Interviewer: What surface does the binder cover on our target, the ubiquinol-cytochrome c reductase iron-sulfur subunit from Alcanivorax?

The target sequence: MALEEHSGELRDPDSDVNQQPDYARNAVRSIRDDIFVAVGICTHLGCVPNYEPDGRAEVKHALFFCPCHGSKFDLAGRVFKGVPAPTNLIIPPHQYLGNNVLEIGSDATTS

The starting 71-residue minibinder: QKLPNFEVDLRVEGEEIPIRIKNYPKIILKYDQPGKIAFELLPQEKIDGEDELVIKPSKGVNYSATARPIQ

This is the structural model for those sequences.
């Protein structure tokens, strides 16, 4: 998969720092692989990362890019080496309810 | 402190993605079908009006969104 192809460029490719719920500790950092949810706050100083589908700043593939100080995150929100942000983006608690409703901000463990 | 909750009916290229956002700050949502589109979902607390959710797409595609505060 494309996410695994650049793991050597990441600061924490296995998500050893707990920035996600247990069910999102996987290669896509998500419950579904076609819907990704992250807290839109860069882990450096709190600017909002932008989705750059065509790449940015020497990266030739899609990424999340923080314009304030140039931190880079892959499409699972994992931070690249050599940037100011110290950790992966936070994945919020989330769950899928009946009728495929995506609930963000709570899951079965937060009730 | 508690942030406002929202119910969102997001449609992207005719596909419906019903969402609830509960007590959480800025959210990036990336939908990988059909066009790999990302949305920023930004709850806004209002002092003298109804709370609102700002929705910003990453690019110009056919989408529609309605959001309303919930209890």
């Amino acid at each position: 998969m494309a996410l695994e192809e650049h793991s050597g460029e990441l600061r924490d490719p296995d998500s050893d720092v707990n920035q996600q719920p247990d069910y999102a500790r996987n290669a896509v950092r998500s419950i579904r692989d076609d819907i990704f949810v992250a807290v839109g706050i860069c882990t450096h100083l709190g600017c909002v990362p932008n989705y750059e589908p065509d790449g940015r700043a020497e990266v030739k593939h899609a990424l999340f890019f923080c314009p304030c100080h140039g931190s880079k995150f892959d499409l699972a929100g994992r931070v690249f080496k050599g940037v100011p942000a110290p950790t992966n983006l936070i994945i919020p608690p989330h769950q899928y309810l009946g009728n495929n409703v995506l609930e963000i901000g709570s899951d079965a463990t937060t009730s | 402190q508690k942030l406002p909750n929202f119910e969102v009916d997001l449609r992207v290229e005719g596909e419906e993605i019903p969402i609830r956002i509960k007590n959480y700050p800025k959210i990036i949502l990336k939908y990988d079908q059909p066009g790999k589109i990302a949305f920023e979902l930004l709850p806004q607390e209002k002092i003298d009006g109804e709370d609102e959710l700002v929705i910003k797409p990453s690019k110009g595609v056919n989408y529609s969104a309605t959001a309303r505060p919930i209890q």

Designer: A largely hydrophobic patch with exposed strand edges. The binder's second strand pairs with target L102 and I104, and its third with target F36, A38 and G40, beside target Y51 and F64. All structures and effects here are computed, not measured.

Interviewer: Describe the change in predicted affinity from the binder substitutions K26L/I37T.

Designer: It falls. L26 keeps the backbone hydrogen bond to target G40 but loses target V48, and T37 gives up a faint contact with target Y51. Either loss could matter.

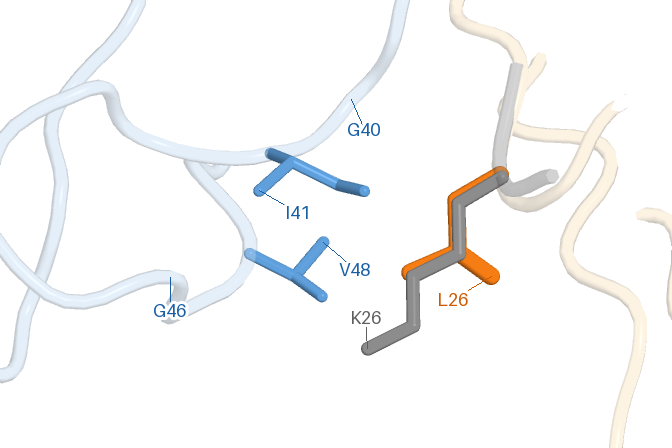
K26L beside target G40, I41 and V48, with the old side chain gray, the new orange and target residues blue. Throughout, dashed lines are the polar contacts of just the one model drawn; the description keeps to bonds found in a majority of the models.

Interviewer: In what direction, if any, would K22L/K30L move predicted binding?

Designer: Upward, making this mutant the parent sequence. Both leucines keep the lysines' contacts: L22 with target E103 and I104, L30 with target F36, Y51, F64 and L75. That hydrophobic cluster plausibly prefers an uncharged partner, though neither substitution is tested alone.

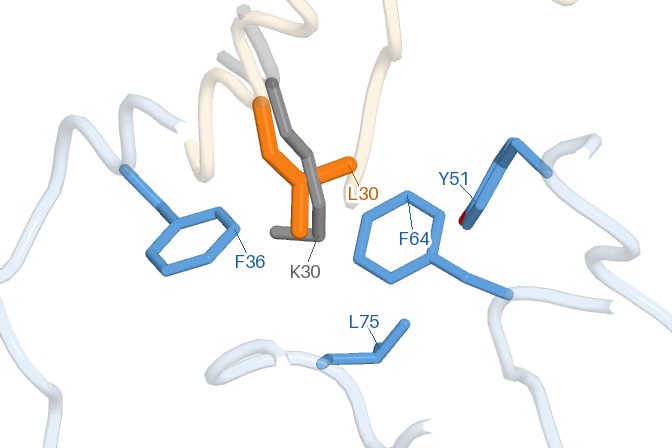
K30L among target F36, Y51, F64 and L75.

Interviewer: Good or bad for predicted binding: I17L/L22E?

Designer: Very bad. The binder shifts, E22 leaves target E103 for target Y51, and binder R20 loses its salt bridge to E103. Repulsion between the glutamates is a likely cause. L17 makes no lasting contact.

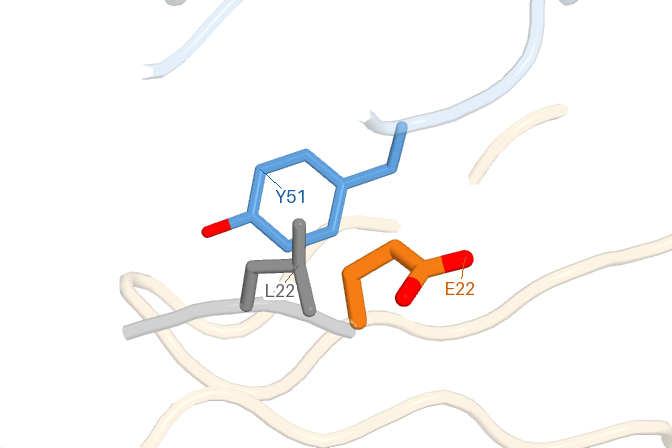
L22E near target Y51, with the old binder overlaid on the new pose.

Interviewer: Does L29I/A38I improve or worsen predicted binding?

Designer: It worsens it greatly. I29 only grazes target I35, and although I38 adds target F64, binder L30 loses target Y51 and L75. The bulkier I38 may crowd its neighbors.

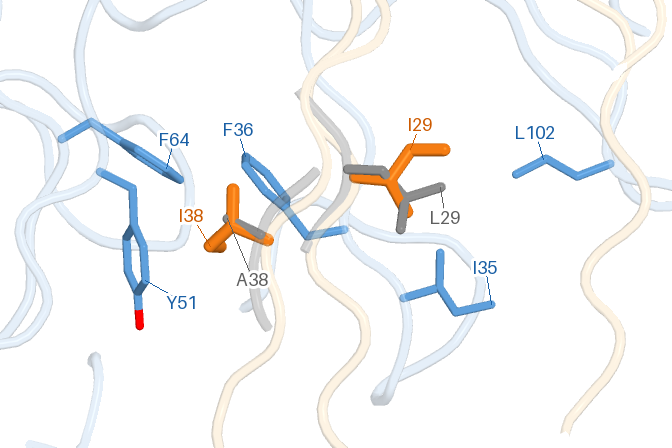
L29I/A38I with target I35, F36, Y51 and F64.

Interviewer: Is I19G/L29K predicted to bind less well than the parent sequence?

Designer: Yes, far less well, and no reliable pose emerges. The original side chains rest against target L102 and I35; removing one and charging the other probably undermines hydrophobic packing.

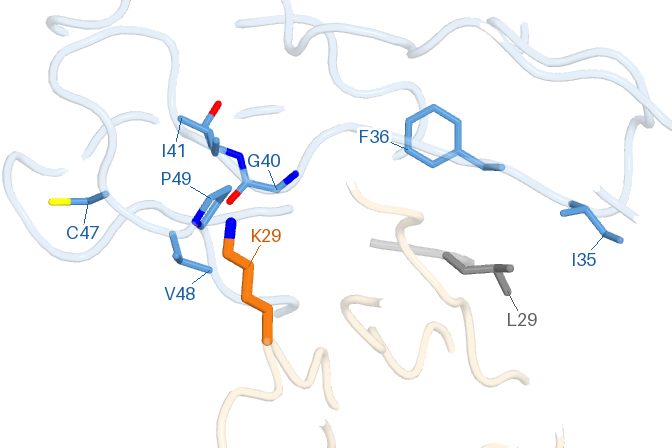
L29K overlaid on the parent's pose, with target I35 and F36.

Interviewer: What happens to predicted affinity with R20H/L30K/K36Y/S58L?

Designer: It falls. H20 lacks the salt bridge to target E103, and K30 returns charge to the hydrophobic cluster while losing target Y51. Y36 and L58 both touch that tyrosine, apparently without compensating.

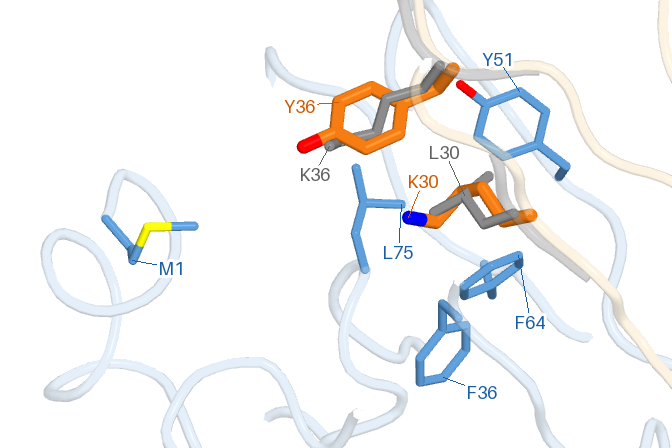
L30K/K36Y with target F36, Y51, F64 and L75.

Interviewer: Which way would R20Q/L29A/L30K/Q33R move predicted binding?

Designer: Sharply downward, leaving the binder's placement uncertain. The mutant removes the arginine paired with target E103 and both leucines lying against target I35 and F36, so several losses may add up.

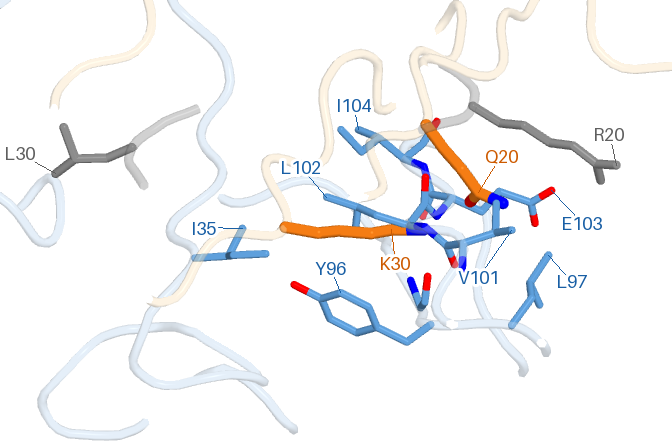
R20Q/L30K overlaid on the parent's pose, with target I35, V101 and E103.

Interviewer: Is I19T/R20H/Y31F/E40I good or bad for modelled binding?

Designer: Very bad, with no dependable pose. In the parent sequence, I19 and R20 engage target L102 and E103, while Y31 and E40 only brush the surface, so I suspect the first pair.

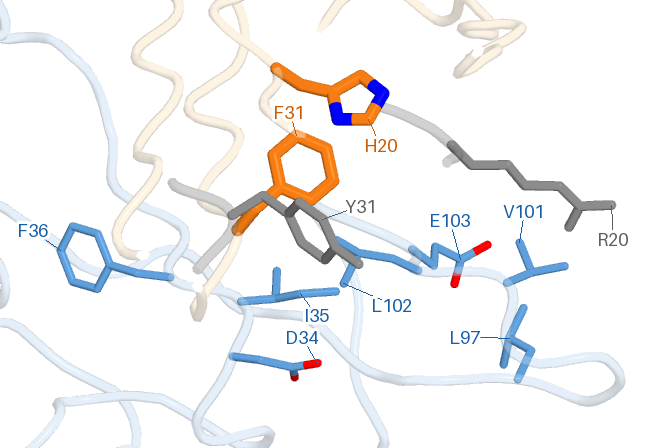
R20H/Y31F overlaid on the parent's pose, with target D34, I35 and E103.

Interviewer: Can you tell me whether L22D/I27V improves or worsens predicted binding?

Designer: It worsens it. D22 gains a hydrogen bond to target S106 but puts negative charge beside target E103, which is probably unfavorable. The smaller V27 still touches target I104.

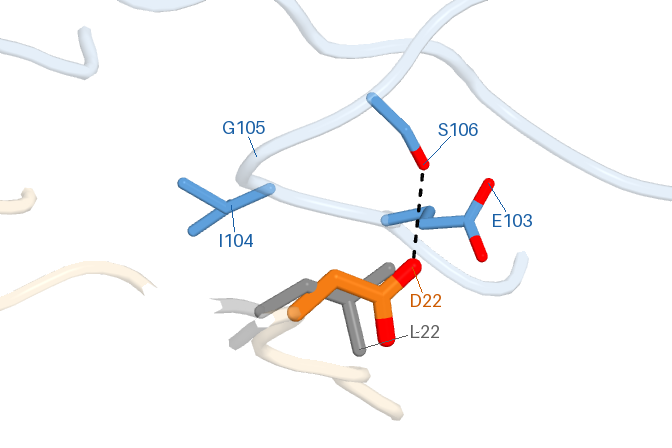
L22D beside target E103, I104, G105 and S106.

Interviewer: Is K26V/L30I/Y31F/Q44V expected to bind less well than the parent sequence?

Designer: No, about as well, and the parent sequence stays. V26 retains target I41 and V48, I30 keeps the cluster except target Y51, and F31 settles against target I35. V44 has no steady partner.

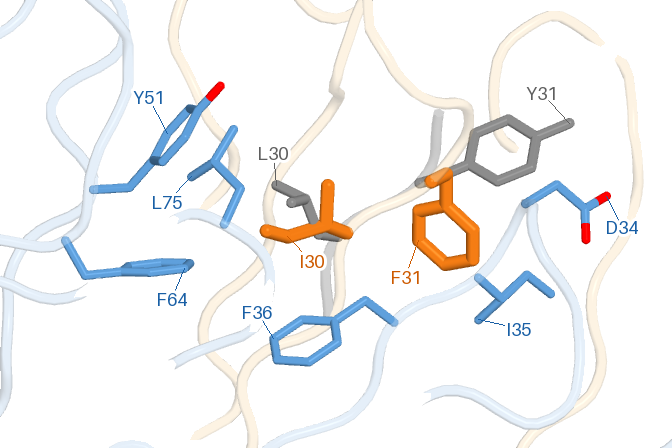
L30I/Y31F with target I35, F36, F64 and L75.

Interviewer: Describe how predicted affinity responds to L30N/S58T.

Designer: It falls steeply, and the complex cannot be placed with confidence. Polar asparagine seems a poor replacement for leucine against target F36, F64 and L75, though altering binder S58, beside target Y51, may contribute.

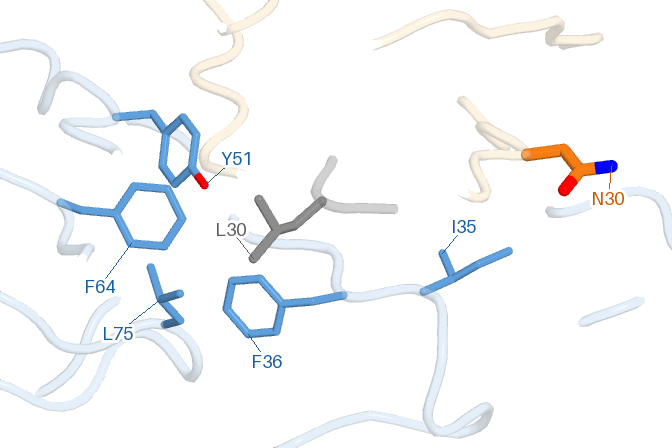
L30N overlaid on the parent's pose, with target F36, Y51, F64 and L75.

Interviewer: In what direction would I19Y/R20W/L29I/Y31M move predicted binding?

Designer: Far downward, without a trustworthy pose. Large aromatics may fit poorly where I19 and R20 meet target L102 and E103, but the L29 contact with target I35 is also at stake.

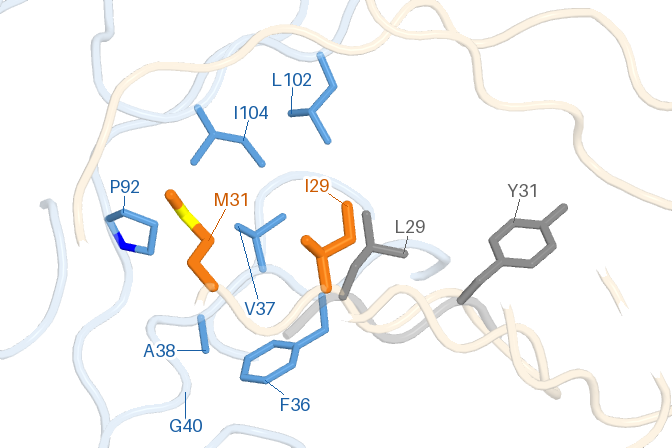
L29I/Y31M with target F36, V37, L102 and I104.

Interviewer: Good or bad for predicted binding: L30Y/K36F?

Designer: Bad. F36 on the binder adds contact with target Y51, while Y30 loses target F64. Tyrosine may be too bulky there, but the contacts don't clearly explain the decline.

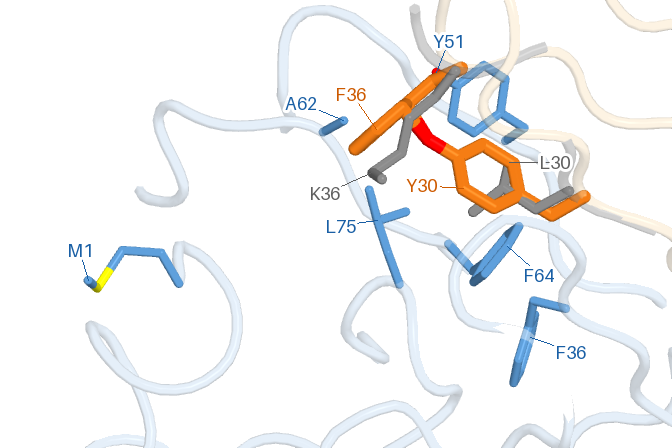
L30Y/K36F among target F36, Y51, F64 and L75.

Interviewer: Does L22M/Y24R/Y31R/S58A improve or worsen modelled binding?

Designer: It worsens it greatly. The binder sits differently, with M22 on target Y51 and R31 on target V48. R24 loses the tyrosine's contacts with target V39, P92 and G105, and A58 loses target Y51. The arginines may suit the original, largely nonpolar sites poorly.

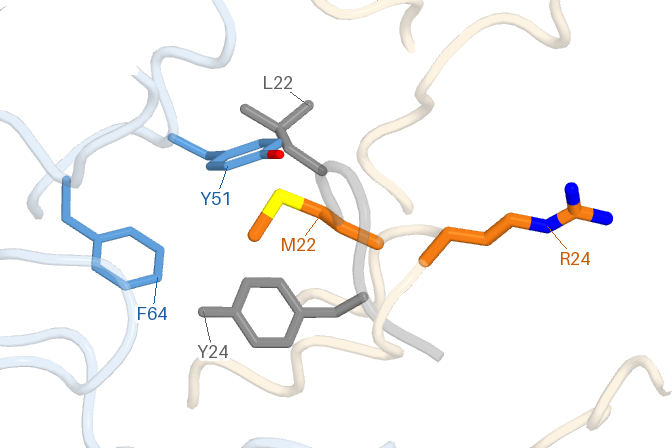
L22M/Y24R with target Y51 and F64, the old binder overlaid on the new pose.

Interviewer: Is P18I/I28T/D32N/S58F predicted to bind less well than the parent sequence?

Designer: No, about equally well, so it isn't carried forward. Backbone bonds to target L102, A38 and D34 survive. I18 adds one to target N100 and F58 reaches target P53, perhaps offsetting lost packing on target G40 and D34.

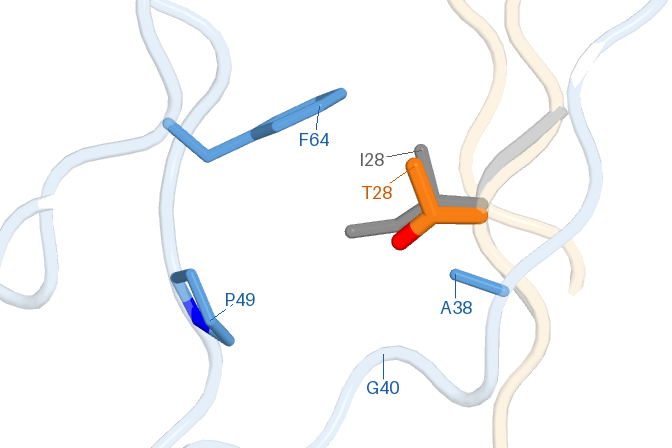
I28T with target A38, G40, P49 and F64.

Interviewer: How does predicted affinity change with P18Y/L29R?

Designer: It drops sharply, and no convincing pose remains. Arginine replaces a leucine lying against target I35, where charge is probably unwelcome, although Y18, replacing the proline beside target V101, could share the blame.

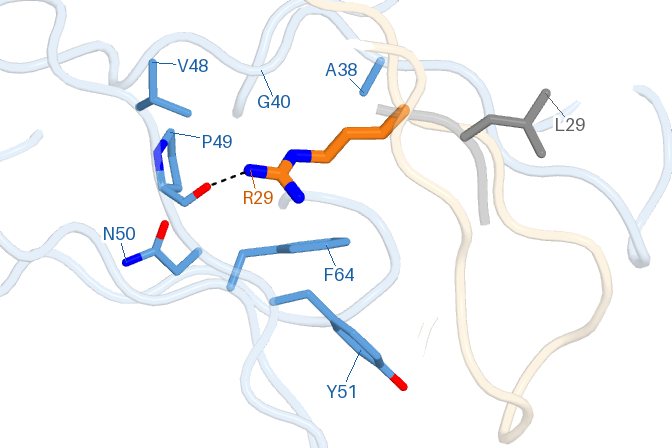
L29R with target A38, V48, Y51 and F64.

Interviewer: Which way, if any, would P18K/Y31F/D32R/I37E move predicted binding?

Designer: Upward, and this becomes the parent sequence. R32 keeps the backbone bond to target D34 and adds hydrogen bonds to target S30 and the backbones of target V28, D33 and L75. Arginine's long reach and multiple donors plausibly suit that site. However, K18 also adds a backbone bond to target N100, and F31 rests on target I35, so the credit can't be assigned. E37 makes no stable contact.

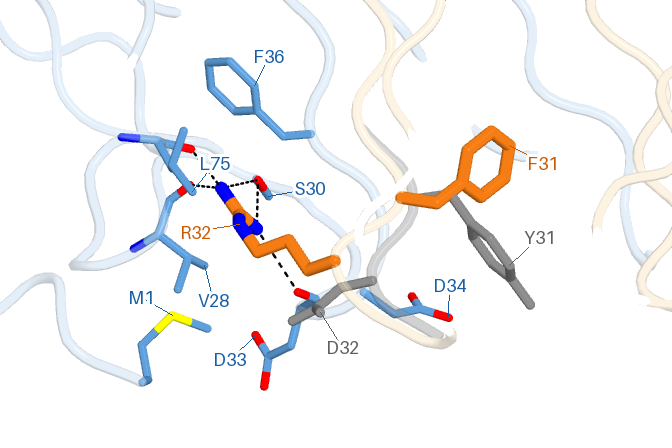
Y31F/D32R with target V28, S30, D33, D34 and L75.

Interviewer: Good or bad for predicted binding: K26Y/E40F?

Designer: Good, and both are kept. Y26 lies against target I41 and V48, retaining the backbone bond to target G40, while F40 loses the glutamate's faint contacts. A ring may suit those hydrophobic residues better than lysine, but no new contact explains the gain.

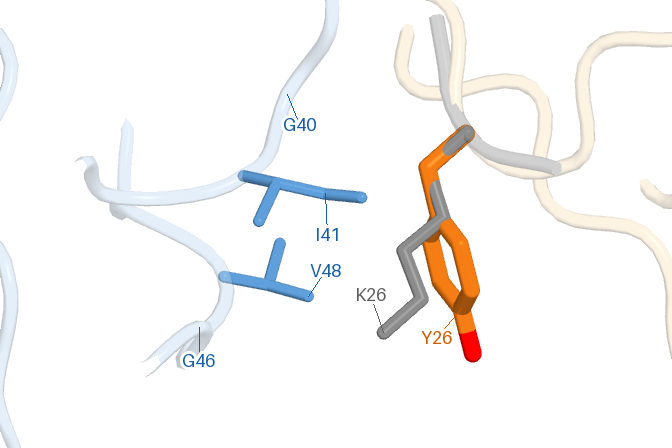
K26Y beside target G40, I41 and V48.

Interviewer: Which design is best overall?

Designer: That last mutant, predicted to bind far better than the start. It carries P18K/K22L/K26Y/K30L/Y31F/D32R/I37E/E40F.

Its sequence: QKLPNFEVDLRVEGEEIKIRILNYPYIILLFRQPGKEAFFLLPQEKIDGEDELVIKPSKGVNYSATARPIQ

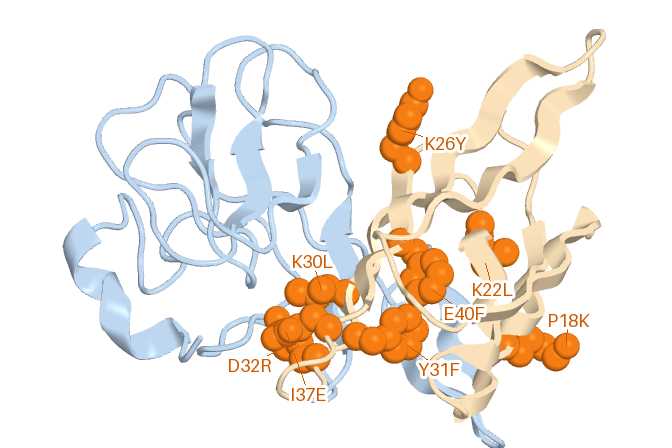
The final complex, with the target pale blue, the binder pale orange and side chains that differ from the start as orange spheres.

Interviewer: What does this target want from a binder?

Designer: The predictions favor backbone pairing on both edges: binder positions 18, 20 and 22 along target N100 to I104, and 26, 28, 30 and 32 along target G40 to D34. They favor leucine or isoleucine at 30 against the hydrophobic cluster, leucine at 22, tyrosine at 26, phenylalanine at 31 and arginine at 32, with binder I19, R20, Y24 and L29 retained.

They disfavor acids at 22 near target E103, lysine, asparagine or tyrosine at 30, and every replacement tried at 19, 20 or 29. Because the substitutions always come in groups, each single-position preference remains an inference.